The target was a bacterial protein annotated as NAD(P)H-quinone oxidoreductase subunit I, chloroplastic, or possibly one domain of it.

Target sequence: MRRYEQGSFYLAIEPRRCKGCGVCVQSCPQGVLALNGEGKVEAVEIARCVFCGICEQRCPDFAISVHKERVIQPSFV

Starting antibody Fv, numbered sequentially along each chain: VH: EVQLQESGAELVRPGTSVKMSCKAAGYTFEDYGIGWVKQRPGHGLEWIGDIVLMNGFTNYNEKFKGKATLTADTSSSTAYMQLSSLTSEDSALYYCARIDYRRFFSMDYWGQGTLVTVSA VL: DIVMTQSPASLSASVGETVTITCRASENVNDFLTWYQQKQGKSPQLLVYNANNLEEGVPSRFSGSGSGTQFSLKINSLQPEDFGSYYCQHNNFYPRTFGTGTKLEIK

Co-folded model of the target and the binder:
Amino acid sequence: MRRYEQGSFYLAIEPRRCKGCGVCVQSCPQGVLALNGEGKVEAVEIARCVFCGICEQRCPDFAISVHKERVIQPSFV
Amino acid sequence: EVQLQESGAELVRPGTSVKMSCKAAGYTFEDYGIGWVKQRPGHGLEWIGDIVLMNGFTNYNEKFKGKATLTADTSSSTAYMQLSSLTSEDSALYYCARIDYRRFFSMDYWGQGTLVTVSA
Amino acid sequence: DIVMTQSPASLSASVGETVTITCRASENVNDFLTWYQQKQGKSPQLLVYNANNLEEGVPSRFSGSGSGTQFSLKINSLQPEDFGSYYCQHNNFYPRTFGTGTKLEIK
């Protein structure tokens, strides 16, 4: 699994689930994604990502997902 | 309720600059984008550009690069557009609109428009 | 830049008629197509997003369809409040160009 982070959000990509269909690349209005030399999706422009979730919604193989990192509460105090 | 309030009409001379504002209310400003649109009679709607408020990233129509500058102040929930080197071709009604990324980047709420008149 | 061409440019119709407005993209825009309605003297309003999803509060007599390069907005049983201008816009990367517009007038 690979993480592509910006602020409190990240894209998670699991290349072993990716079949290289390109649906998420075509579906990204911000041009964040591309297929790499192995035919697997990767984020090539994470700075453009607005974490809209369209790529997650349209991936038939669940290879890409959008996440918000939780703020770790100071339970040690 | 979501509201976008634009600044008042501007009567300006050629060669000058104007800066208009778009004040947002009723939602979390940083979770959306703000887009800007030009409208002149006979030219319909023209997309100028947008600003991603989460990180300040701007996108411009190449036609408006060097003409328009988009900024925002998240502490006041206000987006701005500055137009430079004004000519009569810049006389138009200028809208701001909220961009809802979850509704496929549609512009779901619009301001009332700022009329700019460039007159010698 | 993707050029968005609407047809017809203007249209006269009577209350109760059914009309169809088309929007053609010069390149594939997938289903990232939005329709706006602009009544005389008012700001545009979101009507349809993602080609066929009606915005909340939009009457069911409106429907959007299409994908790729060809899109349509259909208005069944026109009402007096439906007259005005209609614009499409694509959101398939930048620039996010608008269509040329269609003015719908009362006959």

Every structure and outcome here is a computer prediction, and none was measured in the lab.

The first round tried light Phe93→Trp in CDR-L3, and predicted binding was essentially unchanged. The phenylalanine had rested against target Gln30, Gly31 and Arg48. The larger indole kept those partners and also reached target Pro29, while light Phe32 lost touch with target Arg58. There was evidently room for a bigger ring, but it brought no net benefit, and the starting design remained the baseline.

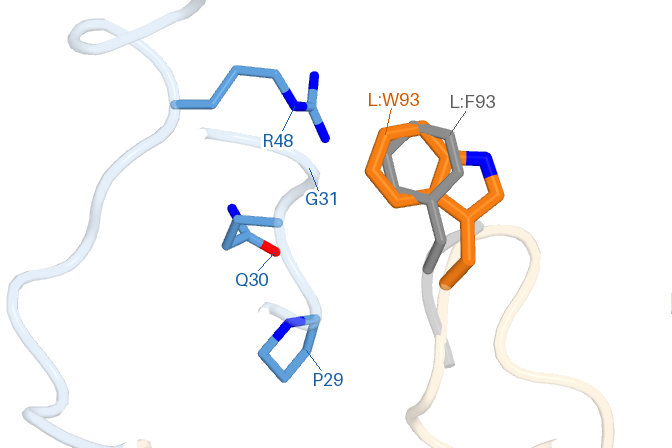
Light Phe93→Trp beside target Pro29, Gln30, Gly31 and Arg48, with the old side chain in gray, the new one in orange and target residues in blue. Each close-up shows one of several predicted models, with close polar atoms joined by dashes; a bond that most other predictions lack is treated as absent in the text.

Heavy Asn55→Ser, in CDR-H2, scored about level with the baseline. Asparagine had hydrogen-bonded to target Gln6 and to the backbone of target Ala47. The shorter serine held on to Ala47 but gave up Gln6, which suggests that the Gln6 bond contributed little. Asparagine stayed.

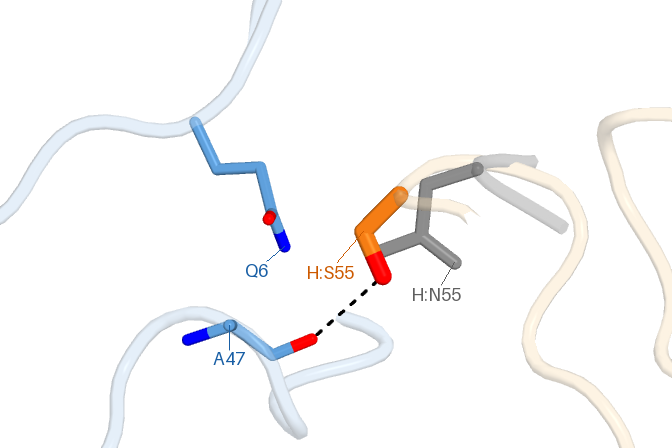
Heavy Asn55→Ser with target Gln6 and Ala47.

Nearby, heavy Val52→Gln also made no real difference to the modelled interaction. Valine had made a simple nonpolar contact with target Val50. Glutamine preserved it, leaned on target Arg48, and hydrogen-bonded to target Gln30 and the Ala47 backbone. The main chains of light Phe93 and target Pro29 formed a hydrogen bond too. Burying an amide means stripping away its water, a cost that may have cancelled the gains, and the mutation was not kept.

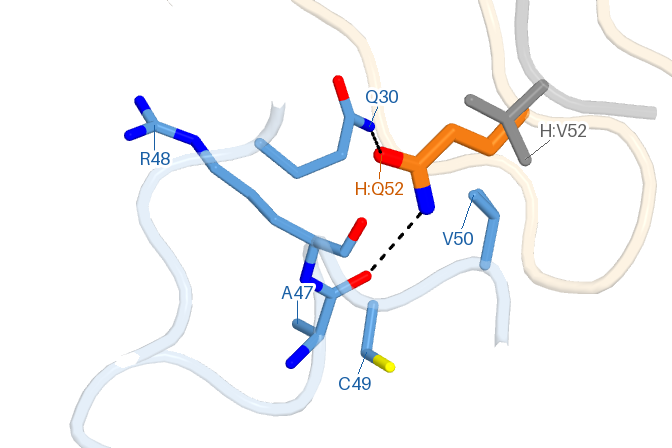
Heavy Val52→Gln among target Gln30, Ala47, Arg48, Cys49 and Val50.

Heavy Phe105→Asn, in CDR-H3, was predicted to weaken binding. The ring had spanned target Pro29, Gln30, Val50 and Cys52, whereas asparagine reached only Pro29. Heavy Met54 picked up target Val50, but heavy Val52 lost it, and the contacts of heavy Asn55 with target Gln6 and light Phe32 with target Arg58 also went. A small polar group was probably a poor cover for this largely nonpolar patch, so phenylalanine remained.

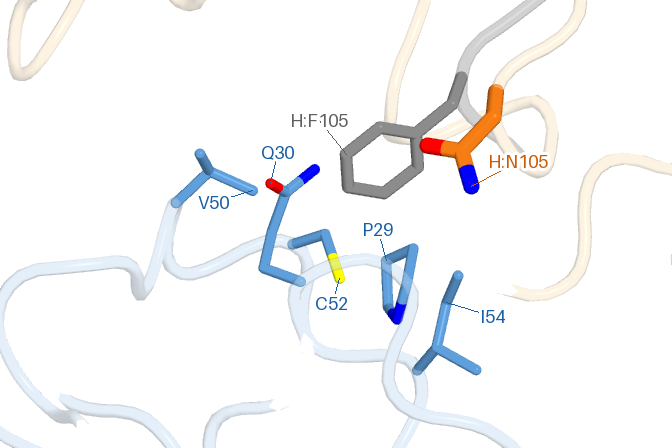
Heavy Phe105→Asn with target Pro29, Gln30, Val50, Cys52 and Ile54.

In CDR-L1, light Asp31→Tyr gave a poorer predicted binder. Aspartate had formed a salt bridge with Arg58, which sits in a target helix, while tyrosine found no lasting partner. Light Phe32 also came away from that arginine, although the backbone hydrogen bond between light Phe93 and target Pro29 reappeared. Losing a well-placed carboxylate was the likely cost, and the baseline stood.

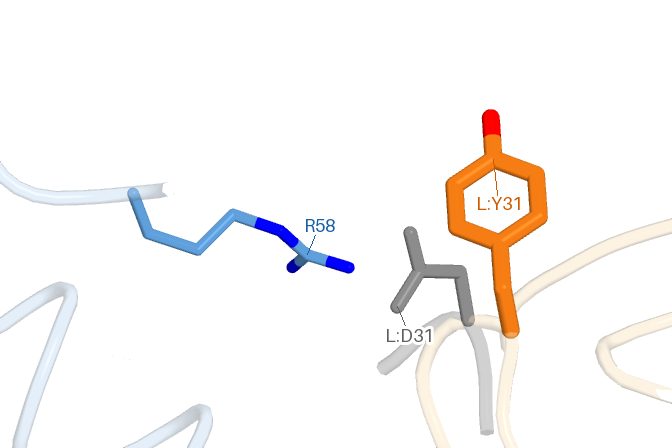
Light Asp31→Tyr and target Arg58.

With heavy Tyr101→Val, in CDR-H3, the modelled interaction got much weaker. Both side chains lay against target Val50, so the telling changes were elsewhere. Heavy Phe105 lost target Cys52, and heavy Asn55 traded its hydrogen bonds to target Gln6 and Ala47 for one to the Arg48 backbone. Heavy Met54 gained target Val50. The tyrosine may have braced the surrounding loops in a way that a short, branched residue could not, and it was retained.

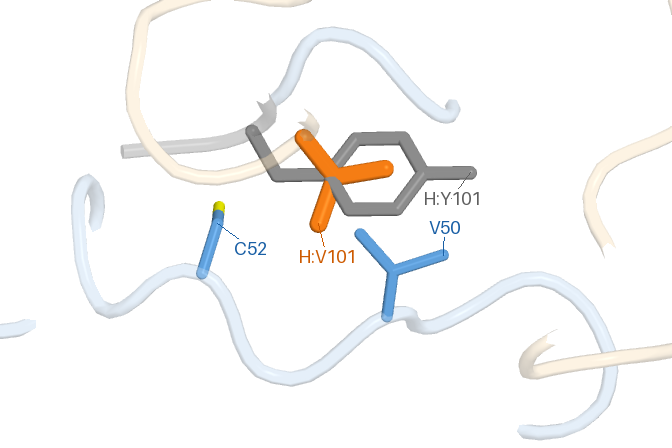
Heavy Tyr101→Val near target Val50 and Cys52.

Light Asp31→Val was computed to be unfavorable. Valine only grazed target Arg58 and had no charge with which to replace the salt bridge. Next door, light Phe32 lost its hold on target Pro29, Ile54 and Arg58, so the disturbance seemed to spread along the loop. The mutation was dropped.

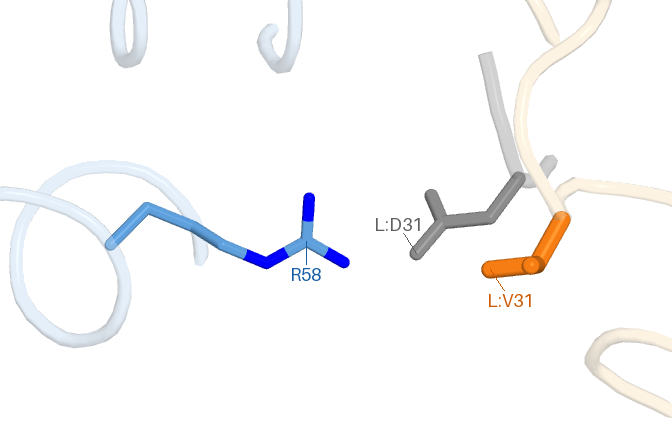
Light Asp31→Val next to target Arg58.

Light Asn91→Thr, in CDR-L3, was predicted to strengthen binding. Neither side chain did more than brush target Pro29. Around it, light Phe93 gained contact with Pro29 and left target Arg48, and light Phe32 let go of target Arg58. These shifts did not clearly explain the gain, though the β-branched threonine may have favored a more suitable loop shape. This design became the baseline.

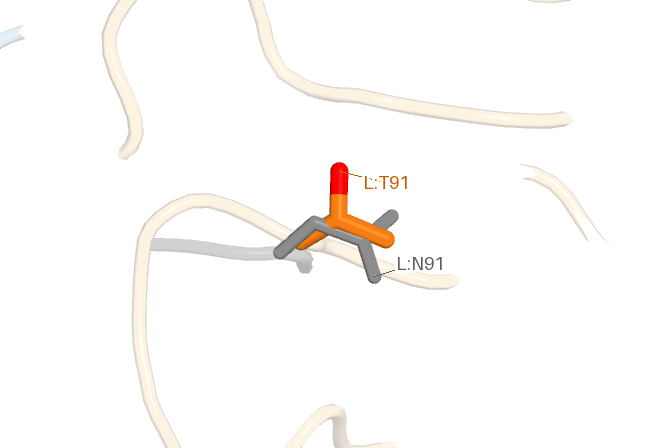
Light Asn91→Thr, with no target residue close enough to be drawn.

On that background, heavy Phe104→Tyr in CDR-H3 left predicted binding about where it was. Phenylalanine lay against Ile54 and Arg58 of the target helix. Tyrosine did the same and added hydrogen bonds to target Gln57 and Arg58, while light Phe32 regained its contact with Arg58. Water can satisfy such polar groups too, which may be why the new bonds earned nothing overall. The baseline kept phenylalanine.

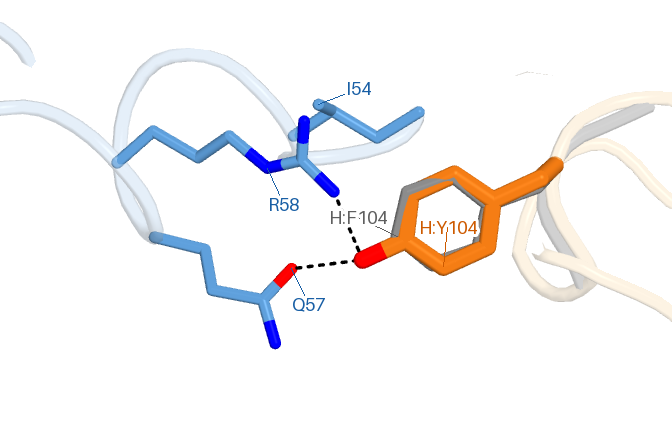
Heavy Phe104→Tyr with target Ile54, Gln57 and Arg58.

Light Asp31→Asn was far inferior by the score. Asparagine has nearly the shape of aspartate but no charge, and it made no stable contact in place of the salt bridge to target Arg58. Light Phe93 also slipped off target Pro29. So large a penalty for so small a change pointed to a role for the charge, although the contacts did not reveal why asparagine cost so much more than tyrosine or valine had. Aspartate stayed.

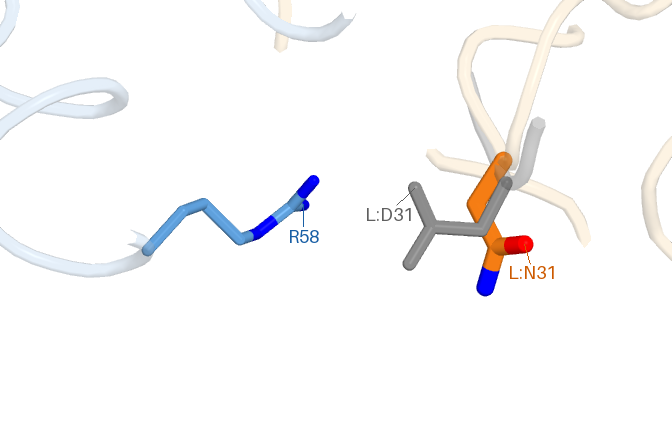
Light Asp31→Asn alongside target Arg58.

Back in CDR-H2, heavy Phe57→Trp weakened the modelled interaction. Phenylalanine had leaned on target Arg48, and tryptophan extended that contact to target Ala47. Across the interface, however, light Phe93 and light Arg96 both stopped packing against target Pro29. The bulkier ring may have nudged the target out of its seat on the light chain, and it was not adopted.

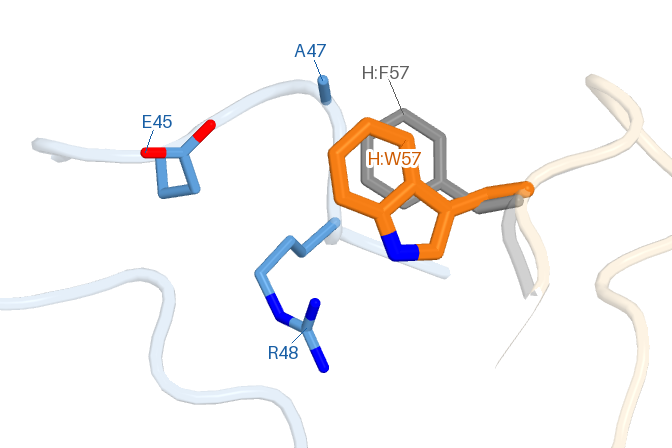
Heavy Phe57→Trp with target Glu45, Ala47 and Arg48.

Light Asp31→Glu produced a poorer predicted binder. The salt bridge with target Arg58 survived, heavy Asn55 packed against target Gln6, and light Phe93 lost target Pro29. Charge alone was therefore not enough. Glutamate's extra methylene may have made the pairing more flexible or shifted the loop, and the results at this position together suggested a need for both the charge and the short reach of aspartate, which was kept.

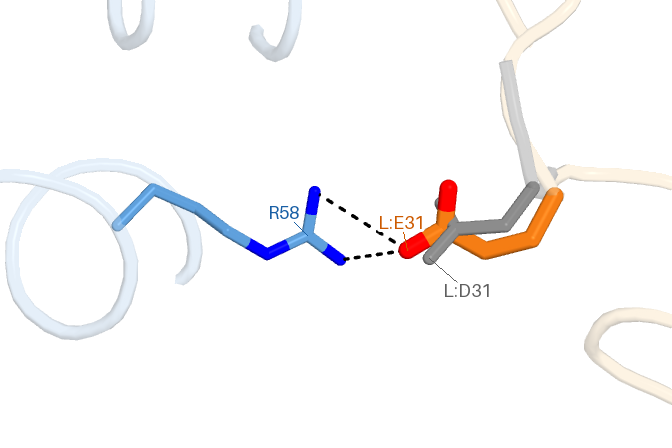
Light Asp31→Glu together with target Arg58.

Light Phe93→Leu was computed to be favorable. In the baseline the ring lay against target Pro29 and Gln30, while leucine only skimmed Pro29, and no other contacts changed. The contacts offered no explanation for the gain, but along with the earlier tryptophan result they implied that aromatic packing here was dispensable. Leucine joined light Thr91 in the new baseline.

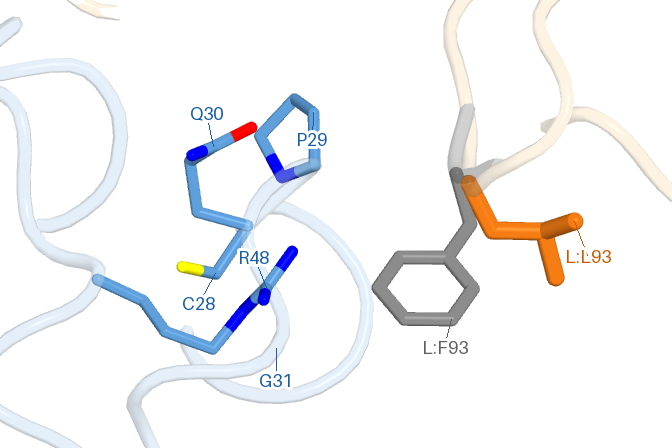
Light Phe93→Leu near target Cys28, Pro29, Gln30, Gly31 and Arg48.

Light Phe32→Tyr, in CDR-L1, was predicted to weaken binding. Both rings nestled against target Ser27, Pro29 and Ile54, and tyrosine added a hydrogen bond to the Ser27 backbone. No lost contact accounted for the decline. Possibly the hydroxyl cost more to desolvate or fit into this partly nonpolar spot than its bond repaid. Phenylalanine remained.

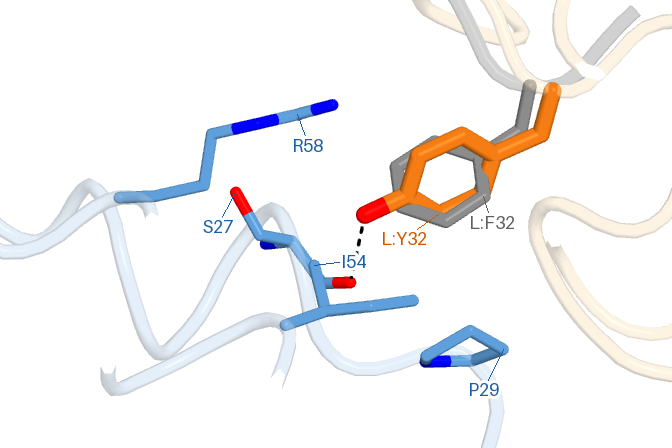
Light Phe32→Tyr among target Ser27, Pro29, Ile54 and Arg58.

Light Arg96→Ile, in CDR-L3, made for a much poorer predicted binder. Arginine had packed against target Pro29 while hydrogen-bonding to its backbone and to target Gln30. Isoleucine, shorter and without a side-chain donor, made no persistent contact, and a new one between heavy Arg102 and target Cys52 did not compensate. This target loop appeared to call for a long hydrogen-bond donor, so arginine stayed.

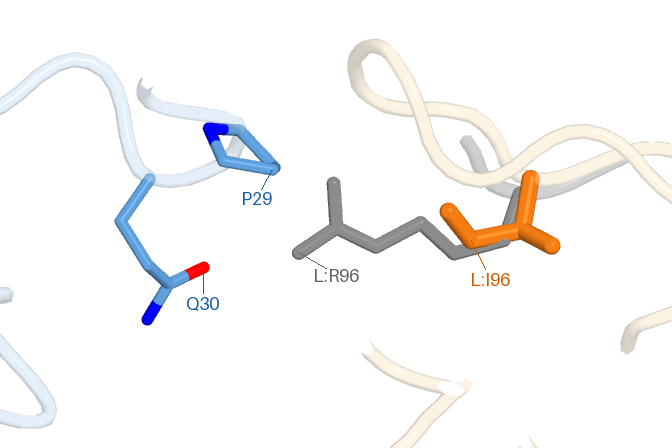
Light Arg96→Ile with target Pro29 and Gln30.

Light Leu93→Glu was computed to be roughly neutral. Like leucine, glutamate had only a glancing contact with target Pro29, and elsewhere heavy Phe57 lost target Arg48. Tolerance of both a nonpolar and a charged residue fitted a position at the rim of the interface. The baseline kept leucine.

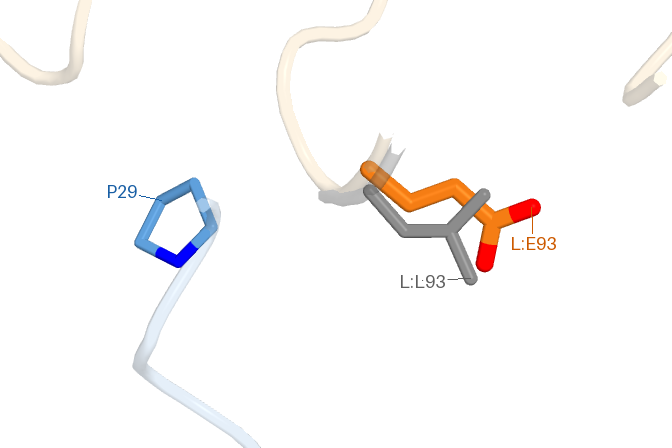
Light Leu93→Glu beside target Pro29.

The best design overall carried light Asn91→Thr/Phe93→Leu and an unchanged heavy chain. It was a far better predicted binder than the start, and its interface was modelled with confidence.

Its sequence: VH: EVQLQESGAELVRPGTSVKMSCKAAGYTFEDYGIGWVKQRPGHGLEWIGDIVLMNGFTNYNEKFKGKATLTADTSSSTAYMQLSSLTSEDSALYYCARIDYRRFFSMDYWGQGTLVTVSA VL: DIVMTQSPASLSASVGETVTITCRASENVNDFLTWYQQKQGKSPQLLVYNANNLEEGVPSRFSGSGSGTQFSLKINSLQPEDFGSYYCQHTNLYPRTFGTGTKLEIK

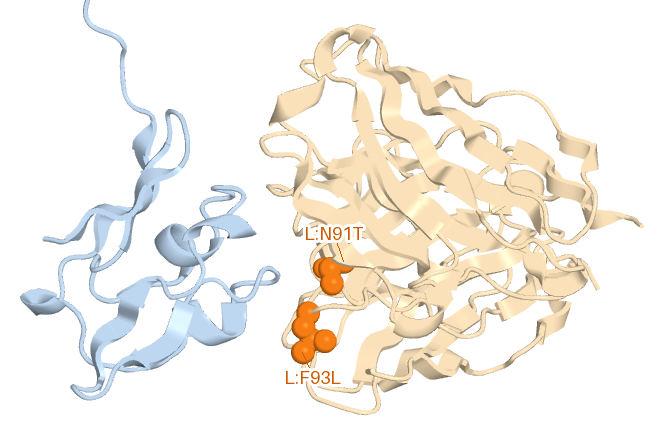
The whole final complex, with the target in pale blue, the binder in pale orange and the side chains that differ from the start as orange spheres.

For this target, the predictions favored a nonpolar center flanked by well-placed polar groups. Heavy Phe105 covered target Pro29, Gln30, Val50, Cys52 and Ile54, with heavy Tyr101 against Val50 and light Phe32 against Ser27, Pro29 and Ile54. The original aromatic ring was preferred at each. Target Arg58 was best matched by the short acidic side chain of light Asp31, and target Pro29 and Gln30 by the long donor of light Arg96. Heavy Met54 on target Phe9, Val50 and Phe51, and the hydrogen bonds from heavy Asn59, light Asn30 and light Tyr94, also formed part of the interface but were never varied.

The computed gains came at the margins, from threonine at light 91 and leucine at light 93, where glutamate did about as well. Heavy 52, 55 and 104 each tolerated the alternative tried. The predictions argued against shrinking heavy Tyr101 or Phe105, enlarging heavy Phe57, adding a hydroxyl to light Phe32, replacing light Asp31 even with a close relative, or making light 96 nonpolar. They also gave no reason to add contacts for their own sake, since extra hydrogen bonds and larger rings repeatedly left modelled binding the same or weaker.